An arginine with an aspartate close by puts opposite charges side by side on this patch of human Mucin-6 (MUC6). Both sit in loops, next to strands bearing hydrophobic side chains, and facing them is an 89-residue, three-helix minibinder. All structures and effects on binding here are computed guesses, presumably reasonable but unmeasured.

Target: GHCSLEGGSFVTTFDARPYRFHGTCTYILLQSPQLPEDGALMAVYDKSGVSHSETSLVAVVYLSRQDKIVISQDEVVTNNGEAKWLPYKTRNITVFRQTSTHLQMATSFGLELVVQLRPIFQAYVTVGPQFRGQTRGLCGNFNGDTTDDFTTSMGIAEGTASLFVDSWRAGNCPAALERETDPCS

Starting binder: DTLREEAERLYDEARKLMEEAIRAFEAGNFEEAFRLAMEAGRLITEAIRLAAEAIKEGDTDPWIILLLRYAEWLAEIVEEFIERVAEEL

Folding the sequences together gives this model.
């Protein structure tokens, strides 16, 4: 399964459903019982560009009971707040520079993250087949059906990206404005 | 000691009770499976309440949100399991 976070706050789910949103918060990309230690992948978005409604990805965070790995647009990788030299390895996770512009986080539990640092900060999430039907968050539920990929944190399938994305906020951030569903943005 | 820590403890306990409930169900012990799942449901309901209260009182740690989302997901699983077990009683 593949999920992508590309410029202009574009997302493509594990079921290949594309959408766009505008928000300045941390969002849950992926939760799954397949991630050890109650792990989750999160994405941080902030304002970008000339338009005040434009937002873009500024960091990706893997958080579990043991680790808080942050890969940010300033090209610094931290775990639990401490900067790390690459390659960086824990028991289950390895973070390394794939190319001069790309970092990779490989894991023993079927999650892979590739982060493009330049020219635009973007992220690409890959999960193994054991995750099928067992994911929630902005990357969707990975069940082969795009009609319910906008399933909220309460388990309700929505028809609009705005309500879905707001339900996956991870922090005390202002709720997204209805403008985020505007196709002209 | 904190609302977040207590919510975490209750969530962990509810998950363990559900594992036991599933094992009881697989062994054909449907009354025991039902009892364990009902207890797991009570604990997860309280875990959700405490996590939500922590957020309302200003806990901004992303972990509390992740915990709440996992707890809500487990609650859905517990509710479905209770209905399934009740059919066997």
């Amino acid at each position: 399964g593949h999920c992508s976070l590309e410029g202009g706050s574009f997302v493509t789910t594990f079921d290949a459903r594309p959408y766009r949103f505008h928000g300045t918060c941390t969002y849950i990309l992926l939760q799954s019982p397949q991630l050890p230690e109650d792990g989750a992948l999160m994405a941080v978005y902030d304002k970008s560009g000339v338009s005040h409604s434009e937002t873009s990805l500024v960091a990706v965070v893997y958080l579990s009971r043991q680790d808080k790995i942050v890969i940010s647009q300033d090209e610094v990788v931290t775990n639990n707040g401490e900067a790390k030299w690459l390659p960086y390895k824990t028991r289950n996770i390895t973070v390394f520079r794939q190319t001069s512009t790309h970092l990779q986080m490989a894991t023993s539990f079927g999650l892979e993250l590739v982060v493009q640092l330049r020219p635009i900060f973007q992220a690409y999430v890959t999960v193994g087949p054991q995750f099928r039907g067992q994911t929630r968050g902005l990357c969707g539920n990975f069940n082969g059906d795009t009609t319910d990929d906008f399933t909220t944190s309460m388990g309700i399938a929505e028809g609009t990206a705005s309500l879905f994305v707001d339900s996956w906020r991870a922090g005390n951030c202002p709720a997204a404005l209805e403008r985020e569903t505007d196709p002209c943005s | 000691d904190t609302l977040r820590e207590e919510a975490e403890r209750l969530y962990d306990e509810a998950r363990k009770l559900m594992e036991e409930a599933i094992r009881a169900f697989e062994a054909g012990n449907f009354e025991e499976a039902f009892r364990l799942a009902m207890e797991a449901g009570r604990l997860i309901t309280e875990a959700i309440r405490l996590a939500a209260e922590a957020i309302k009182e200003g806990d901004t740690d992303p972990w509390i949100i992740l915990l709440l989302r996992y707890a809500e997901w487990l609650a859905e699983i517990v509710e479905e399991f209770i209905e399934r077990v009740a059919e066997e009683l």

Each step modifies the template, meaning the best design so far.

Step 1 changes Y to F at position 11, where the tyrosine grazes target D38 and R65, and I to T at position 64, which has no stable contact. As a result, much of the predicted affinity is lost. The variant cannot be placed reliably on the target, and such sparse original contacts do not explain why.

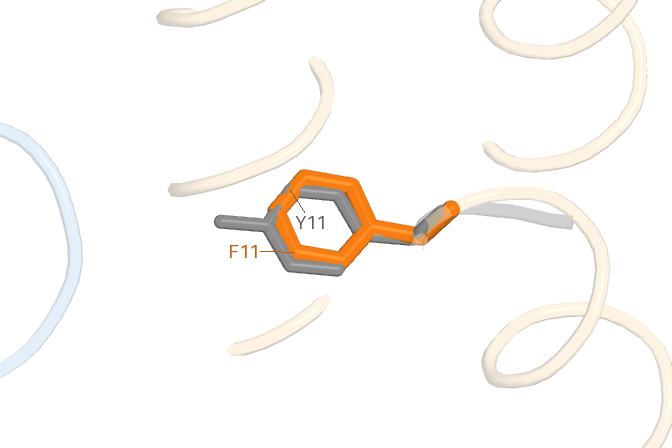
Y to F at position 11, old binder overlaid on the new pose, with the old side chain gray, the new orange, and no target residue (otherwise blue) near enough to draw. Each close-up shows one of several predicted models, with close polar atoms joined by dashes; a bond that most other predictions lack is treated as absent in the text.

Step 2 pairs I to T at position 64 with L to F at position 67, both helix 3 sites without steady target contact. With these substitutions, binding would probably be about the same. Neither new side chain engages the target, and small contact gains and losses elsewhere may cancel.

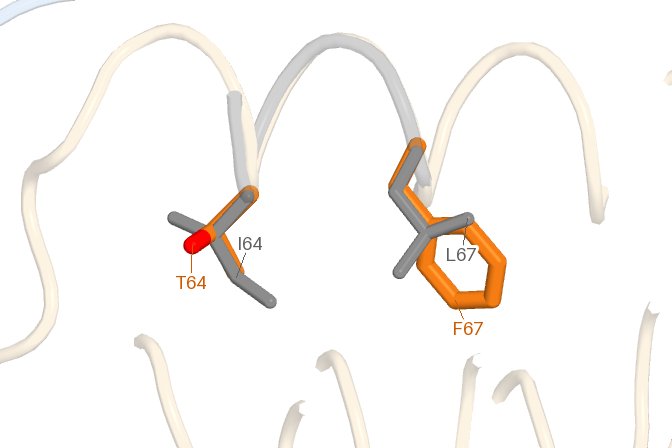
I to T at position 64 and L to F at position 67, with no target residue in drawing range.

Step 3 combines I to T at position 64 with E to D at position 76, whose glutamate forms a salt bridge with target R136. Judged against the template, the modelled hold is firmer, and both substitutions carry forward. The shorter aspartate keeps the bridge, while T64 stays uninvolved. Binder E8 now pairs with target R65, and binder T60 and I65 reach target N172 and G171. These gains may outweigh losses at binder L66 and R69, though neither substitution can take sole credit.

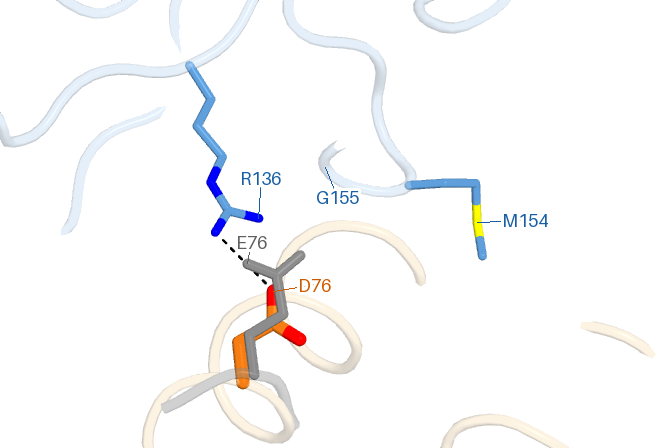
E to D at position 76, with target R136, M154 and G155.

Step 4 makes L to I at position 66, which nestles against target A40, M42 and L63, and D to E at position 76, the partner of target R136. Predicted affinity falls. The bridge survives, but isoleucine loses target L63 while picking up I28 and Q31. Its branch near the backbone may fit these hydrophobic strands less well, although the glutamate could contribute.

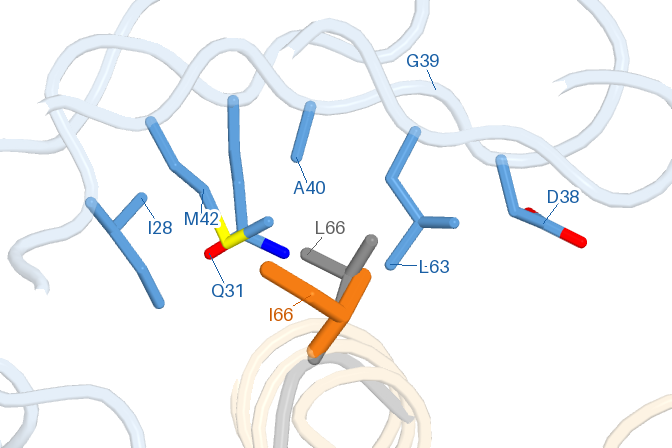
L to I at position 66, among target I28, Q31, A40, M42 and L63.

Step 5 brings I to E at position 22 and T to E at position 45, neither in steady contact, plus I to F at position 65, which rests on target A170 and G171. Binding would probably be greatly improved, and this becomes the template. Phenylalanine meets the same residues, binder R69 regains a hydrogen bond to target S153, and the glutamates make no lasting contact. A flat ring may cover that alanine-glycine loop better, but its effect is not isolated.

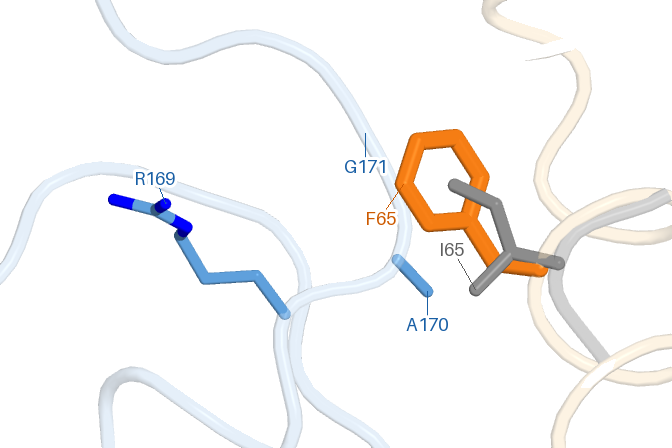
I to F at position 65, beside target R169, A170 and G171.

Step 6 tries M to K at position 38 and A to E at position 86, both off the interface, with D to E at position 76, opposite target R136. The computed hold is neither firmer nor looser. Contacts stay put, suggesting that either acid can reach the arginine.

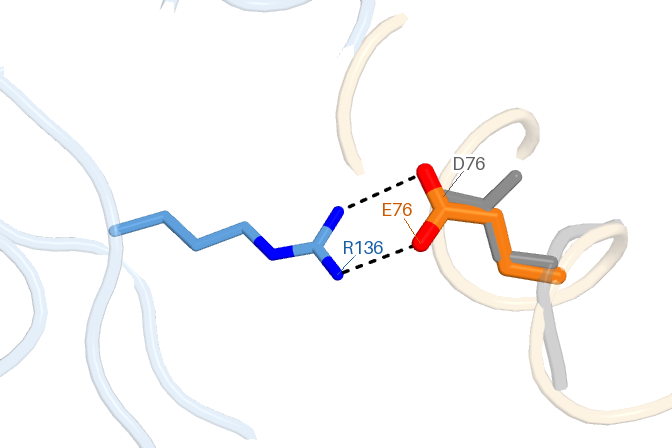
D to E at position 76, facing target R136.

Step 7 makes Y to F at position 11, now hydrogen-bonded to target D38, and D to E at position 76, bridged to target R136. Predicted affinity is neither gained nor lost. The bridge persists, while phenylalanine, lacking a hydroxyl, only brushes target D38 and R65. That hydrogen bond seems dispensable here.

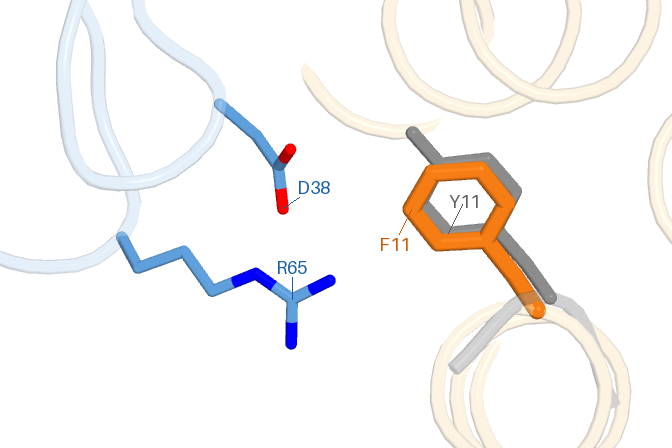
Y to F at position 11, near target D38 and R65.

Step 8 changes T to Q at position 60, a loop residue leaning on target N172. Binding would probably be unaffected. Glutamine keeps the same contact, so its extra length apparently adds little.

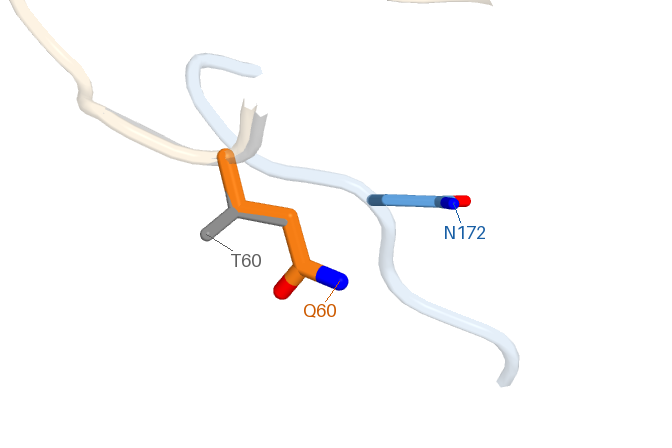
T to Q at position 60, next to target N172.

Step 9 introduces M to K at position 38 and A to Y at position 52, neither engaging the target, with F to Y at position 65, on target A170 and G171. Against the template, the predicted hold is much the same. Binder Y65 adds hydrogen bonds to the target backbone at G171 and N172, and binder Y52 skims target M154. Such bonds may merely replace those made with water.

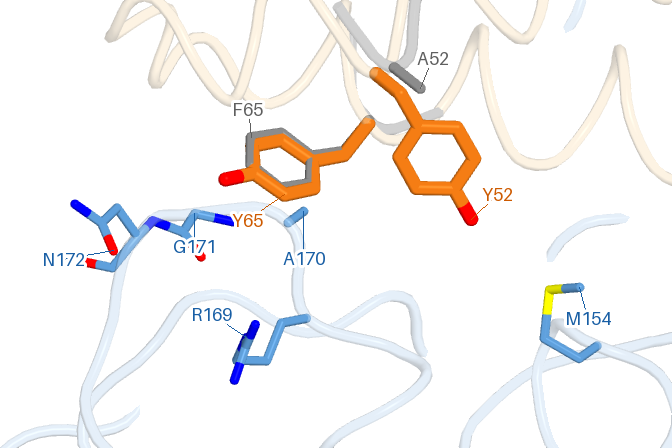
F to Y at position 65 and A to Y at position 52, with target M154 and R169 through N172.

Step 10 combines Y to F at position 11, A to Y at position 52, F to Y at position 65 and D to E at position 76. The alanine has no steady partner; the others meet target D38, the A170 loop and R136, respectively. Computed affinity stays level. Loop packing and the bridge remain, which may be why losing the bond to target D38 matters little.

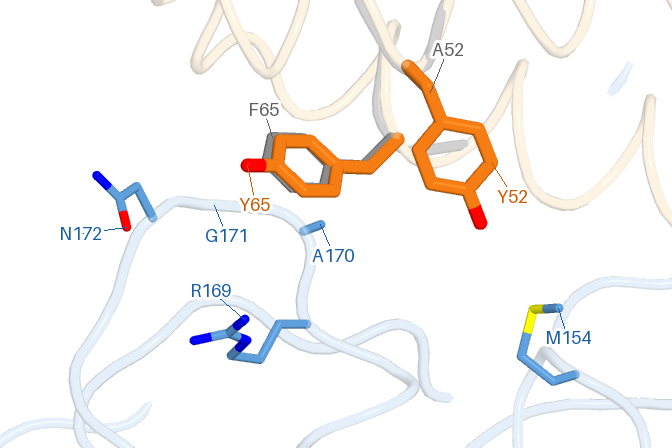
F to Y at position 65 and A to Y at position 52, near target M154, A170 and G171.

Step 11 makes those same four substitutions, from the same starting contacts, and adds M to K at position 38, off the interface. Binding would probably be slightly improved, and all five enter the template. Binder Y65 hydrogen-bonds to the backbone of target G171, while binder K38 and Y52 have no stable contact. That bond also appears in step 9, so the contacts leave this small gain unexplained.

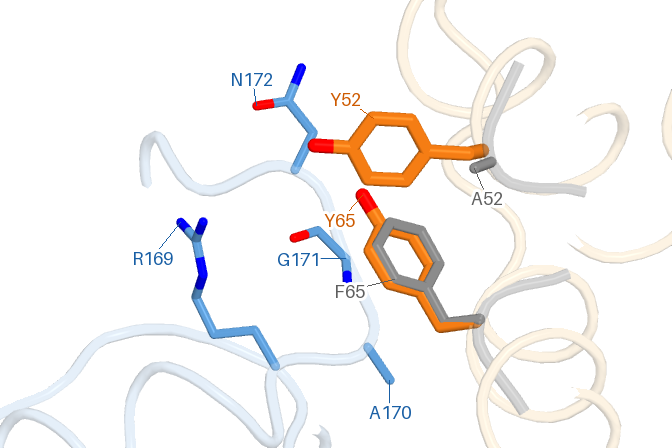
F to Y at position 65 and A to Y at position 52, with target R169 through N172.

Step 12 changes F to Y at position 11, where the ring lightly touches target D38 and R65. The modelled hold matches the template's. The hydrogen bond to target D38 returns, again suggesting that the hydroxyl is optional.

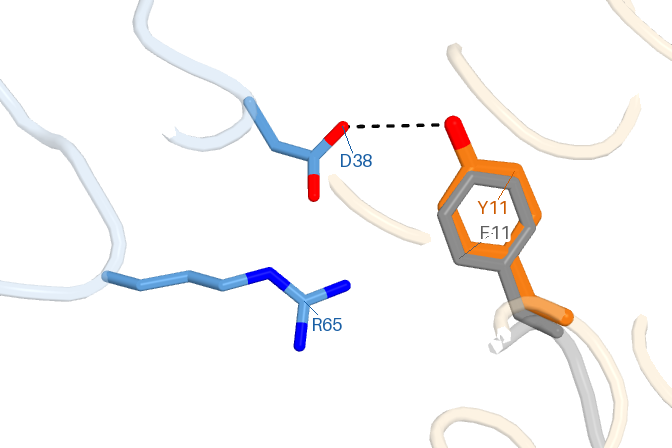
F to Y at position 11, beside target D38 and R65.

Step 13 makes L to E at position 50 and A to E at position 86, neither in contact, and T to D at position 60, which grazes target G171 and N172. Expected affinity hardly moves. The aspartate only skirts that loop and the glutamates find no partner, so the charges are probably too peripheral to matter.

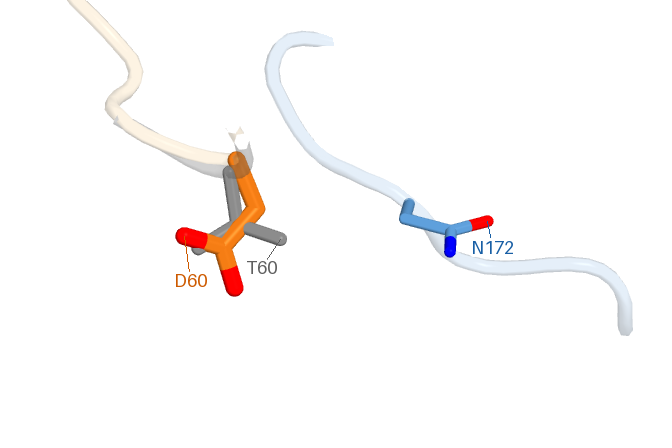
T to D at position 60, near target N172.

Step 14 changes D to N at position 12, which forms a salt bridge with target R65 while sitting near the like-charged target D38. Binding would probably be compromised. Asparagine offers the arginine only a hydrogen bond, and binder E8 stops packing against it. The lost attraction appears to outweigh any relief from repulsion.

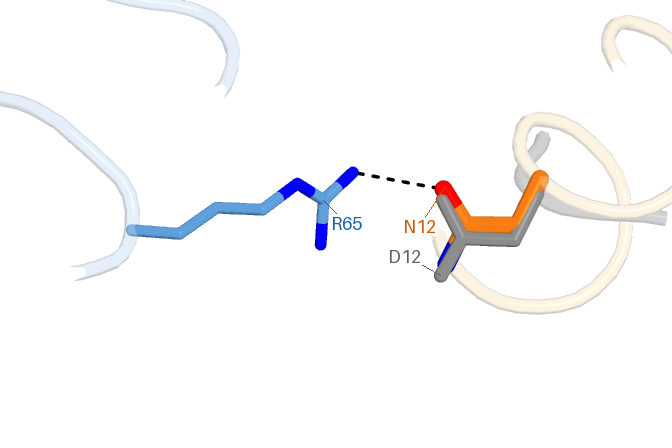
D to N at position 12, facing target R65.

The best design is the template from step 11, built on steps 3 and 5 and predicted to bind far better than the start: DTLREEAERLFDEARKLMEEAERAFEAGNFEEAFRLAKEAGRLIEEAIRLAYEAIKEGDTDPWTYLLLRYAEWLAEIVEEFIERVAEEL

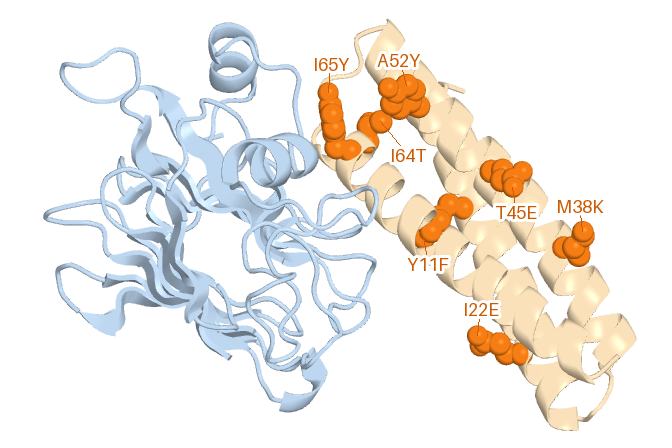
The whole final complex, target pale blue and binder pale orange, with side chains that differ from the start as orange spheres.

The predictions favor an interface carried by binder helix 3. Its P62, W63 and L66 cover the hydrophobic patch around target M42 and L63, while its R69 lies against target W168 and its Y70 and W73 rings flank target Q31 and S32. Of these, only L66 is varied. The best-ranked designs place an aromatic ring at binder position 65, over target A170 and G171, and either acid at position 76, facing target R136. On helix 1, acidic E8 and D12 meet target R65, and basic R15 meets target D38.

The predictions argue against neutralizing binder D12 and, less certainly, against isoleucine at position 66. Binder F11 with T64 calls for caution: the pair fares badly in the starting design yet appears in the best one, so its effect seems to depend on the surrounding sequence.